Student: The target is a lipoprotein from Archangiaceae, possibly just one domain of it: MKRMSIGVGVLGALMVMGCGVEQSGEELEPSSPQTQMLATGTIAFYEGNGGTQTLLGTISDDPGQAYNLTKSNPTGIPNDEARSLVLYNVRAGAEIRVYDSSSGATDDDYAIITVKAAGLNGYVVQTFQQTYEDASVRVSYIRDNGLDGKVSRIVVN

The starting minibinder is: QKAEEIVKELESEDGVSYKVKEGEVLFAYKNNGIPIPKLKTKGLSEEKIKKRIKAILKFIKDVVLKQ

Folding the sequences together gives this model.
């Protein structure tokens, strides 16, 4: 085979030293907002409180979802069974409403779960029947007549 | 029995394994350690078993595999 005495850049190629090819290195990169490339969030509804017992079904965190559980619906979540939910990578600002009323009437029990922090991985909303707030979520329970195991409508905004 | 047939019928993805014990279906996926729900089948109709298996497979797809 031909022997090129000046193998490409063997001599001059270490002019790589002259290349800012290693521009500052990635180690010097300021924090990058990798969270911009988030996967779709998932909300998992459970039969038992505290994310226990049977997984009833999951829905995405896409806004504009509304499901009447007393009718055929694409979620497969049964009427009057959900007592808790678990958040997987749900976007900050998502609002999940669970209602006793299948039409979402607010003269019966309902709860509003607002996700405050992104990147929650397995955060458990223990019950729908308790108002509380922490750094991750805010839960507002309205009417105080019972909601766990009575959910007939789910809304995601 | 019925659960085994349903899981085999609905099984579609690589990396998901399962074991069927009397009254339970256990799903396993070697991933980040996210707990995968168990399925208890005792007393459930075939229709309910199918719905529950579909929910768990969807959970694996949407939560576990999307890591």
């Amino acid at each position: 085979m031909k022997r090129m005495s000046i193998g490409v850049g063997v001599l001059g190629a270490l002019m790589v030293m002259g290349c800012g090819v290693e521009q500052s290195g990635e180690e010097l990169e300021p924090s990058s907002p990798q969270t911009q490339m988030l996967a779709t969030g998932t909300i998992a509804f459970y039969e038992g409180n505290g994310g226990t017992q049977t997984l009833l079904g999951t829905i995405s965190d896409d806004p504009g979802q509304a499901y009447n559980l007393t009718k055929s619906n694409p979620t497969g979540i049964p009427n009057d069974e959900a007592r808790s939910l678990v958040l997987y990578n749900v976007r900050a600002g998502a609002e999940i409403r669970v209602y006793d009323s299948s039409s979402g009437a607010t003269d019966d029990d309902y709860a509003i779960i607002t996700v405050k922090a992104a990147g929650l991985n397995g955060y458990v909303v223990q019950t729908f029947q308790q108002t509380y707030e922490d750094a991750s979520v805010r839960v507002s329970y309205i009417r105080d007549n019972g909601l766990d195991g009575k959910v007939s409508r789910i809304v995601v905004n | 029995q019925k659960a085994e047939e349903i899981v085999k019928e609905l099984e579609s993805e690589d990396g998901v394994s399962y074991k069927v014990k009397e009254g339970e279906v256990l799903f396993a996926y070697k991933n980040n350690g996210i707990p995968i729900p168990k399925l208890k089948t005792k007393g459930l109709s075939e229709e309910k078993i199918k719905k529950r298996i579909k929910a768990i497979l969807k959970f694996i797809k949407d939560v576990v595999l999307k890591q």

Every structure and outcome here is predicted by a model, not measured in an experiment.

Hypothetically, would K48F with D62E make this binder worse at binding the target or better?

Tutor: Worse, by prediction. In the binder's third helix, Lys48 grazes the target's Glu81, and Asp62 grazes its Thr42 and Thr58. The variant cannot be placed reliably. Losing a positive charge near Glu81 might matter, but the two changes cannot be separated.

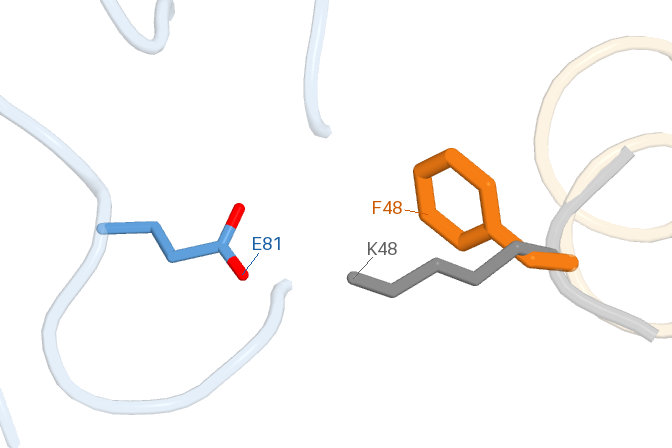
K48F overlaid on the parent's pose near Glu81, with the old side chain gray, the new one orange and target residues blue. Each close-up shows one of several predicted models, with close polar atoms joined by dashes; the text follows the consensus of the predictions, so the two can differ.

Student: Do P37R and A55L help or hurt?

Tutor: They are predicted to hurt. The binder's loop residue Pro37 rests on the target's Leu55, while its helical Ala55 skims target residues 55 to 57. No clear binding arrangement emerges. Arginine may suit that nonpolar contact poorly, or leucine may crowd the strand.

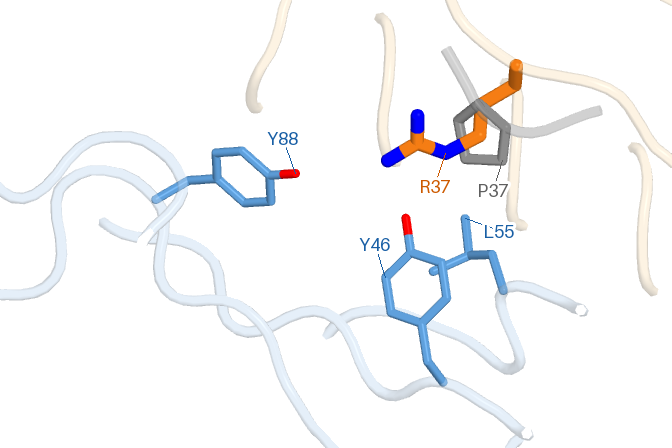
P37R overlaid on the parent's pose, near the target's Tyr46, Leu55 and Tyr88.

Student: What's the binding outcome of Y18K, R52Y and I56L?

Tutor: A large predicted improvement, making this the parent sequence. In the third helix, Arg52 lay against the target's Thr54 and formed a salt bridge with its Glu81. With the binder repositioned, Tyr52 covers the target's Thr54, Leu56 and Pro78 and hydrogen bonds to Glu81. A broad ring with a polar tip plausibly suits this mixed surface. Binder position 18 stays clear of the target and position 56 still only brushes it, so tyrosine is the likeliest cause, though it is not isolated.

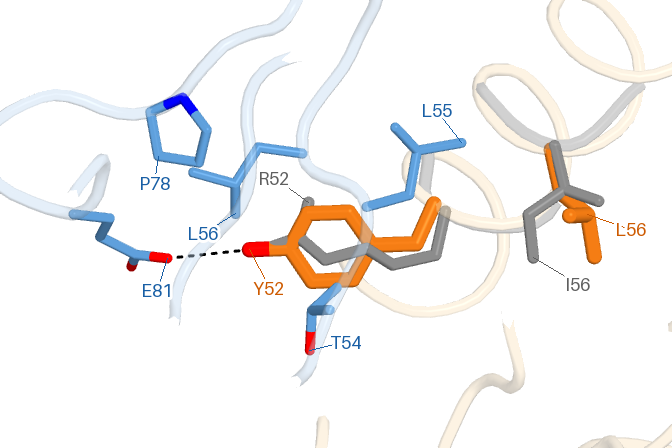
R52Y and I56L beside the target's Thr54, Leu55, Leu56, Pro78 and Glu81.

Student: Were the binder to carry P37R and Q67E, how would it fare against the parent sequence?

Tutor: Likely far worse, with no dependable pose. The binder's Pro37 now sits against the target's Tyr46 and Leu55, whereas its terminal Gln67 has no lasting contact. That points to arginine disrupting a nonpolar patch.

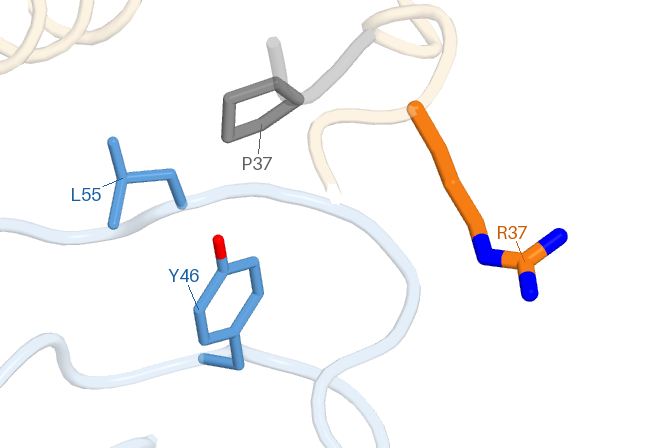
P37R overlaid on the parent's pose, beside the target's Tyr46 and Leu55.

Student: Do G15A and L26N weaken binding?

Tutor: No, predicted binding looks about the same, and the parent stays. Neither position, in the second helix and a loop, holds the target before or after. Elsewhere, the binder's Ile34 settles on the target's Tyr88 and its Lys40 hydrogen bonds to the target's Gln53, while its Tyr52 loses the target's Pro78.

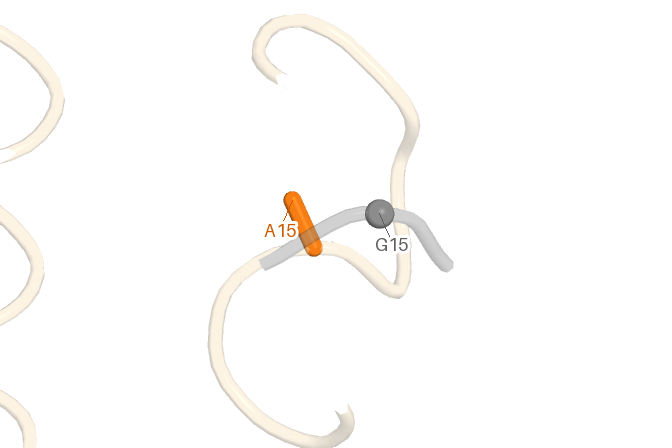
G15A, with no target residue close enough to draw.

Student: Would G15A, S17E and E46D make binding worse or better?

Tutor: Better, in the model, and all three enter the parent sequence. None makes a steady target contact in either form, so contacts don't explain the gain. Alanine generally steadies a helix more than glycine does, but G15A also appeared in the previous, neutral design.

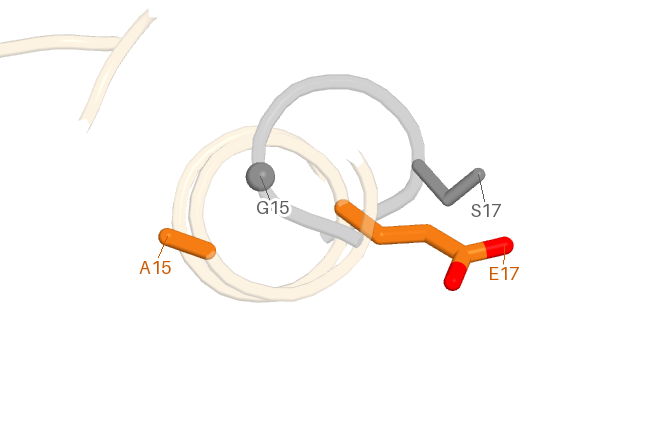
G15A and S17E, with no target residue within drawing range.

Student: Do Y52N and V63Y help or hurt?

Tutor: They hurt badly in the prediction, leaving the pose uncertain. Asparagine is probably too short to replace the binder's Tyr52 ring and reach the target's Glu81. Farther along the helix, Val63 nestles against the target's Thr42 and Tyr88, where tyrosine may be too bulky.

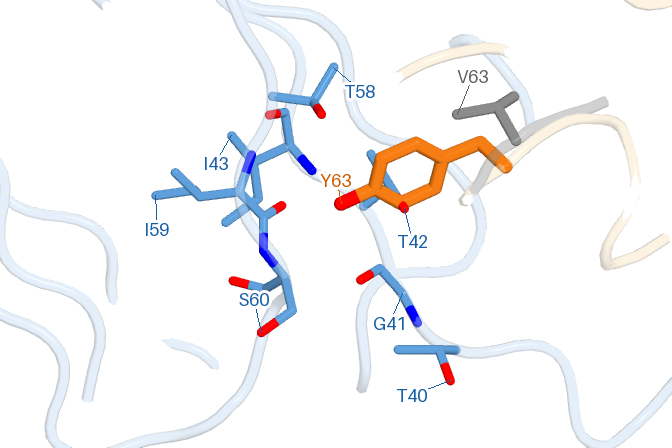
V63Y overlaid on the parent's pose, near target residues including Thr42 and Thr58.

Student: What comes of I34E with P37A?

Tutor: A large predicted reduction. The binder's Ile34 lightly touched the target's Tyr88 and Asn121, and glutamate keeps neither contact. Ala37 only skims the target's Tyr46 and Leu55, where proline sat firmly on Leu55. The binder shifts and its Ile36 gains a backbone hydrogen bond to Tyr46, which apparently cannot replace the lost nonpolar contact.

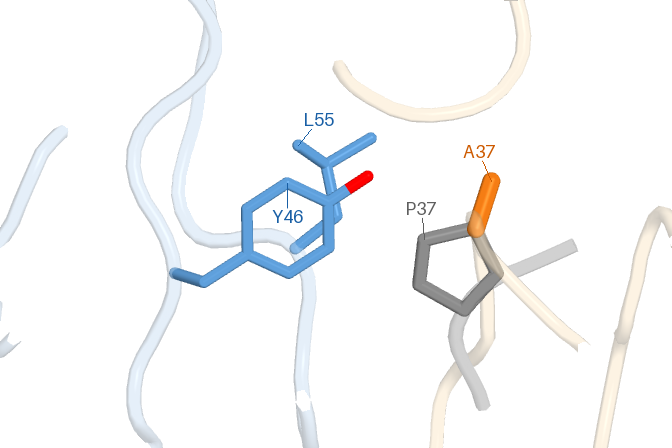
P37A near the target's Tyr46 and Leu55, with the old binder overlaid on the new pose.

Student: How would a binder with K48R and K58L fare?

Tutor: Likely much worse than the parent, and its placement is unresolved. Arginine keeps the charge near the target's Glu81, but leucine cannot make the side-chain hydrogen bond that the binder's Lys58 offers the target's Thr58. That makes K58L the stronger suspect.

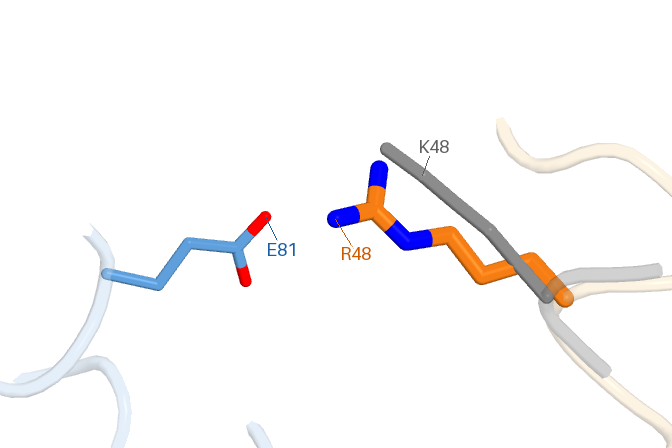
K48R overlaid on the parent's pose, near the target's Glu81.

Student: Do N32S and V63I weaken binding?

Tutor: Yes, sharply, according to the prediction, which finds no convincing pose. The binder's loop residue Asn32 has no stable target contact, so I suspect Val63. Even one extra carbon may be too much against the target's Thr42 and Tyr88.

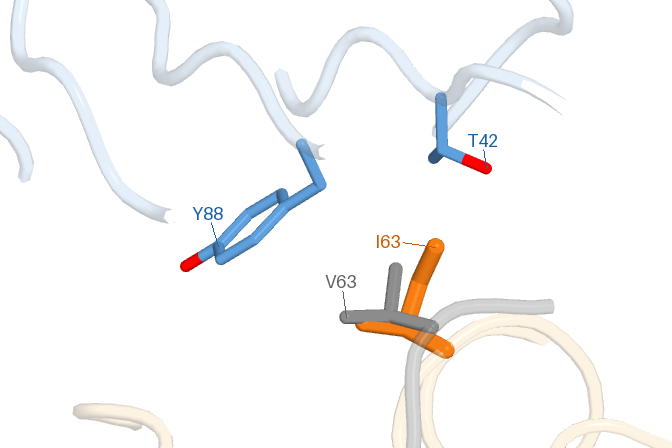
V63I overlaid on the parent's pose, beside the target's Thr42 and Tyr88.

Student: Would I34D, Y52K and A55V make it worse or better?

Tutor: Far worse, as modelled, and the binder moves. Asp34 loses isoleucine's light contacts, and Lys52 merely brushes the target's Thr54, giving up Leu56, Pro78 and Glu81. The binder's Val55 presses more closely on the target's Leu55 and Gly57 than alanine did, but that seems too little compensation.

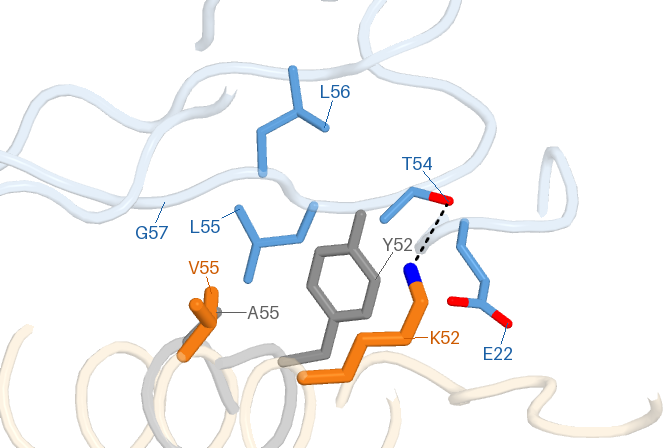
Y52K and A55V near the target's Thr54, Leu55, Leu56 and Gly57, with the old binder overlaid on the new pose.

Student: Do P37Y, K51Y and Q67L help or hurt?

Tutor: They are expected to hurt greatly, and no pose stands out. The binder's helical Lys51 lies against the target's Gly76 and hydrogen bonds to its backbone, a fit tyrosine may not reproduce. Pro37's contact with the target's Leu55 is also at stake, while Gln67 only grazes the target's Asn121.

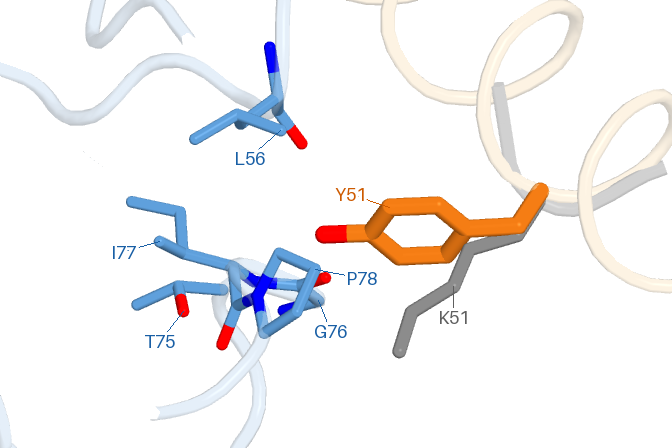
K51Y overlaid on the parent's pose, near target residues including Gly76 and Pro78.

Student: What's the outcome of N32W, Y52M and F59V?

Tutor: A steep predicted reduction, without a trustworthy pose. Binder position 32 had no steady contact, but two interface rings disappear. Phe59, in the third helix, spans the target's Leu55, Thr58 and Tyr88, probably too wide an area for valine. Methionine lacks both the flat face and the hydroxyl of Tyr52.

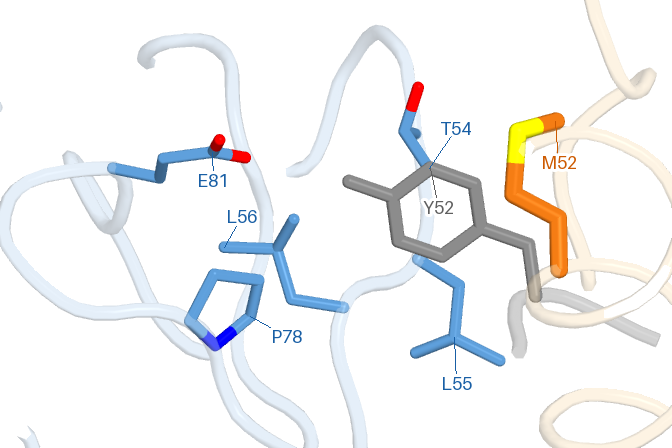
Y52M overlaid on the parent's pose, near the target's Thr54, Leu56, Pro78 and Glu81.

Student: Were it to carry Y52R and V63L, how would it fare?

Tutor: Likely far below the parent. Restoring arginine presumably sacrifices the ring's broad contact. Yet the starting binder had a pose with Arg52 and this variant has no reliable one, hinting that leucine also fits poorly against the target's Thr42 and Tyr88.

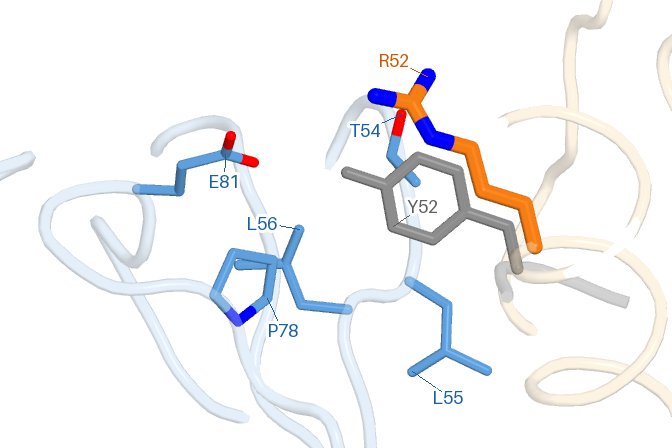
Y52R overlaid on the parent's pose, near the target's Thr54, Leu56, Pro78 and Glu81.

Student: Do Y52L, K66M and Q67M weaken binding?

Tutor: Yes, the model says they do. Leu52 keeps the target's Thr54 but loses Leu56, Pro78 and Glu81, suggesting that being nonpolar is not enough here. At the binder's tail, Met66 meets the target's Ala39 more fully than lysine did, while Met67 loses a faint contact with its Asn121. The shifted pose also brings the binder's Phe59 onto the target's Ala44.

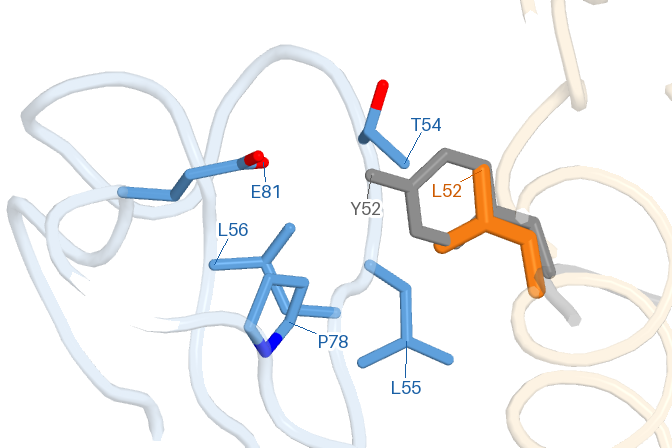
Y52L with the target's Thr54, Leu55, Leu56, Pro78 and Glu81.

Student: Would F59V, V63I and K66R make it worse or better?

Tutor: Much worse, by prediction, with no settled placement. The binder's Phe59 and Val63 both lean on the target's Tyr88, so shrinking one and enlarging the other probably spoils a shared fit. Lys66 only skims the target's Ala39, and arginine preserves its charge.

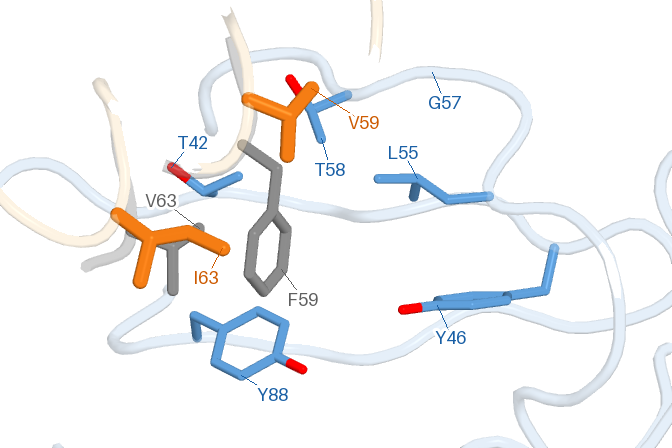
F59V and V63I overlaid on the parent's pose, near the target's Thr42, Leu55, Thr58 and Tyr88.

Student: Do P35E and T41V help or hurt?

Tutor: They are predicted to help, and both join the parent sequence. Neither loop position steadily contacts the target before or after. An effect on loop shape is possible, but the contacts offer no explanation.

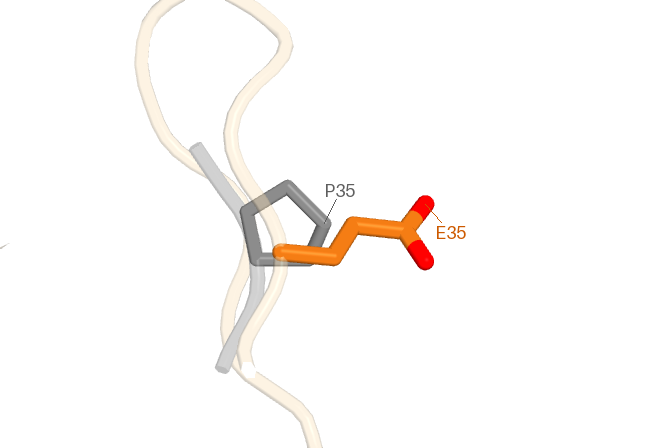
P35E, with no target residue near enough to show.

Student: What's the outcome of F59Y and D62S?

Tutor: A large predicted reduction, and the pose becomes doubtful. Tyrosine adds a hydroxyl to the binder's ring against the target's Leu55, Thr58 and Tyr88, where it may lack room or a partner. Serine may also lose Asp62's light contacts with the target's Thr42 and Thr58.

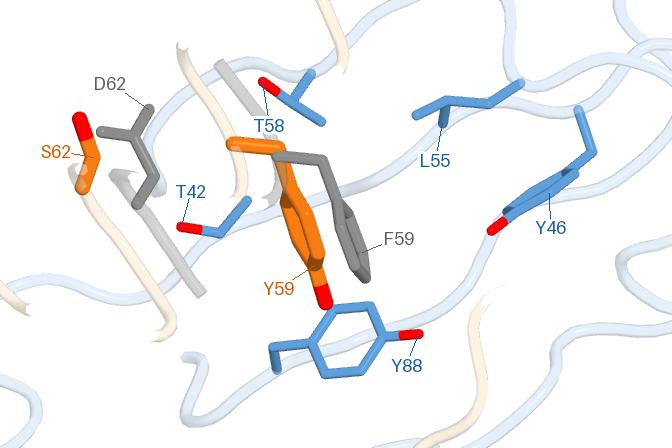
F59Y and D62S overlaid on the parent's pose, near the target's Thr42, Leu55, Thr58 and Tyr88.

Student: How would A55S, D62Q and Q67M fare?

Tutor: Likely far worse than the parent, with no credible pose. Serine puts a polar group beside target residues 55 to 57, and glutamine removes Asp62's charge near the target's Thr42 and Thr58. Gln67 has no steady contact here. Such light contacts leave the size of the loss unexplained.

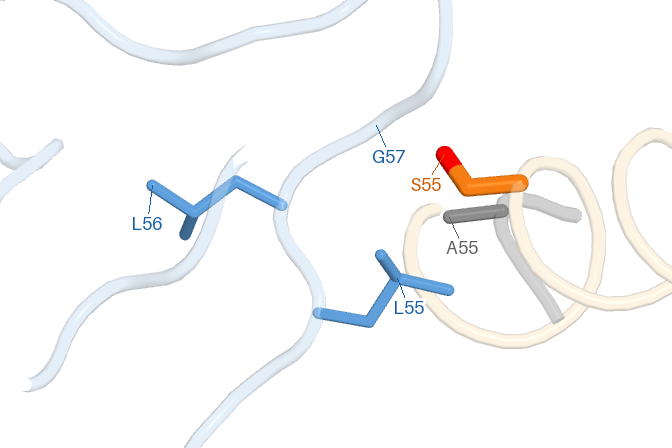
A55S overlaid on the parent's pose, beside the target's Leu55, Leu56 and Gly57.

Student: Which design is best overall, and what does this target want?

Tutor: The best carries G15A, S17E, Y18K, P35E, T41V, E46D, R52Y and I56L: QKAEEIVKELESEDAVEKKVKEGEVLFAYKNNGIEIPKLKVKGLSDEKIKKYIKALLKFIKDVVLKQ

It is predicted to bind far better than the start, with a confidently modelled interface.

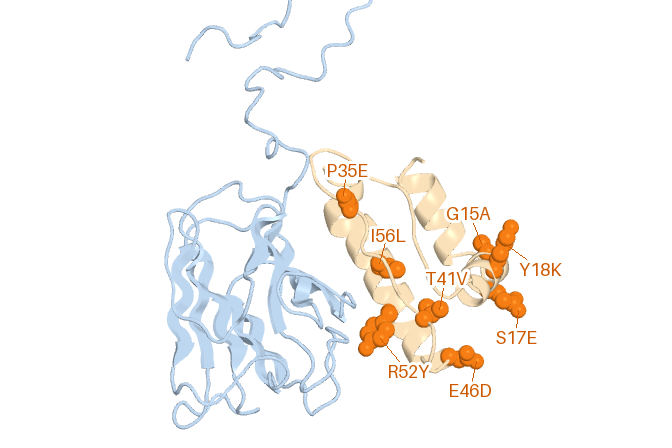
The final complex, with the target pale blue, the binder pale orange and changed side chains as orange spheres.

Tutor: The predictions favor a third helix with tyrosine at 52 covering the target's Thr54, Leu56 and Pro78, although its hydrogen bond to Glu81 is absent from the final model. They favor phenylalanine at 59 against the target's Leu55, Thr58 and Tyr88, and compact valine at 63 against its Thr42 and Tyr88. The binder's Lys51 and Lys58 supply hydrogen bonds to the target's Gly76 and Thr58. In the binder's loop, nonpolar Ile34 meets the target's Tyr88 and Asn121, and Pro37 meets its Tyr46 and Leu55.

Since changes always came in groups, the cautions for single positions are inferences. In the binder, the predictions argue against acids at 34, nonaromatic residues at 52, anything larger than valine at 63, and replacing Pro37, Phe59 or those two lysines. Even the lightly touching Ala55 and Asp62 seem best left alone.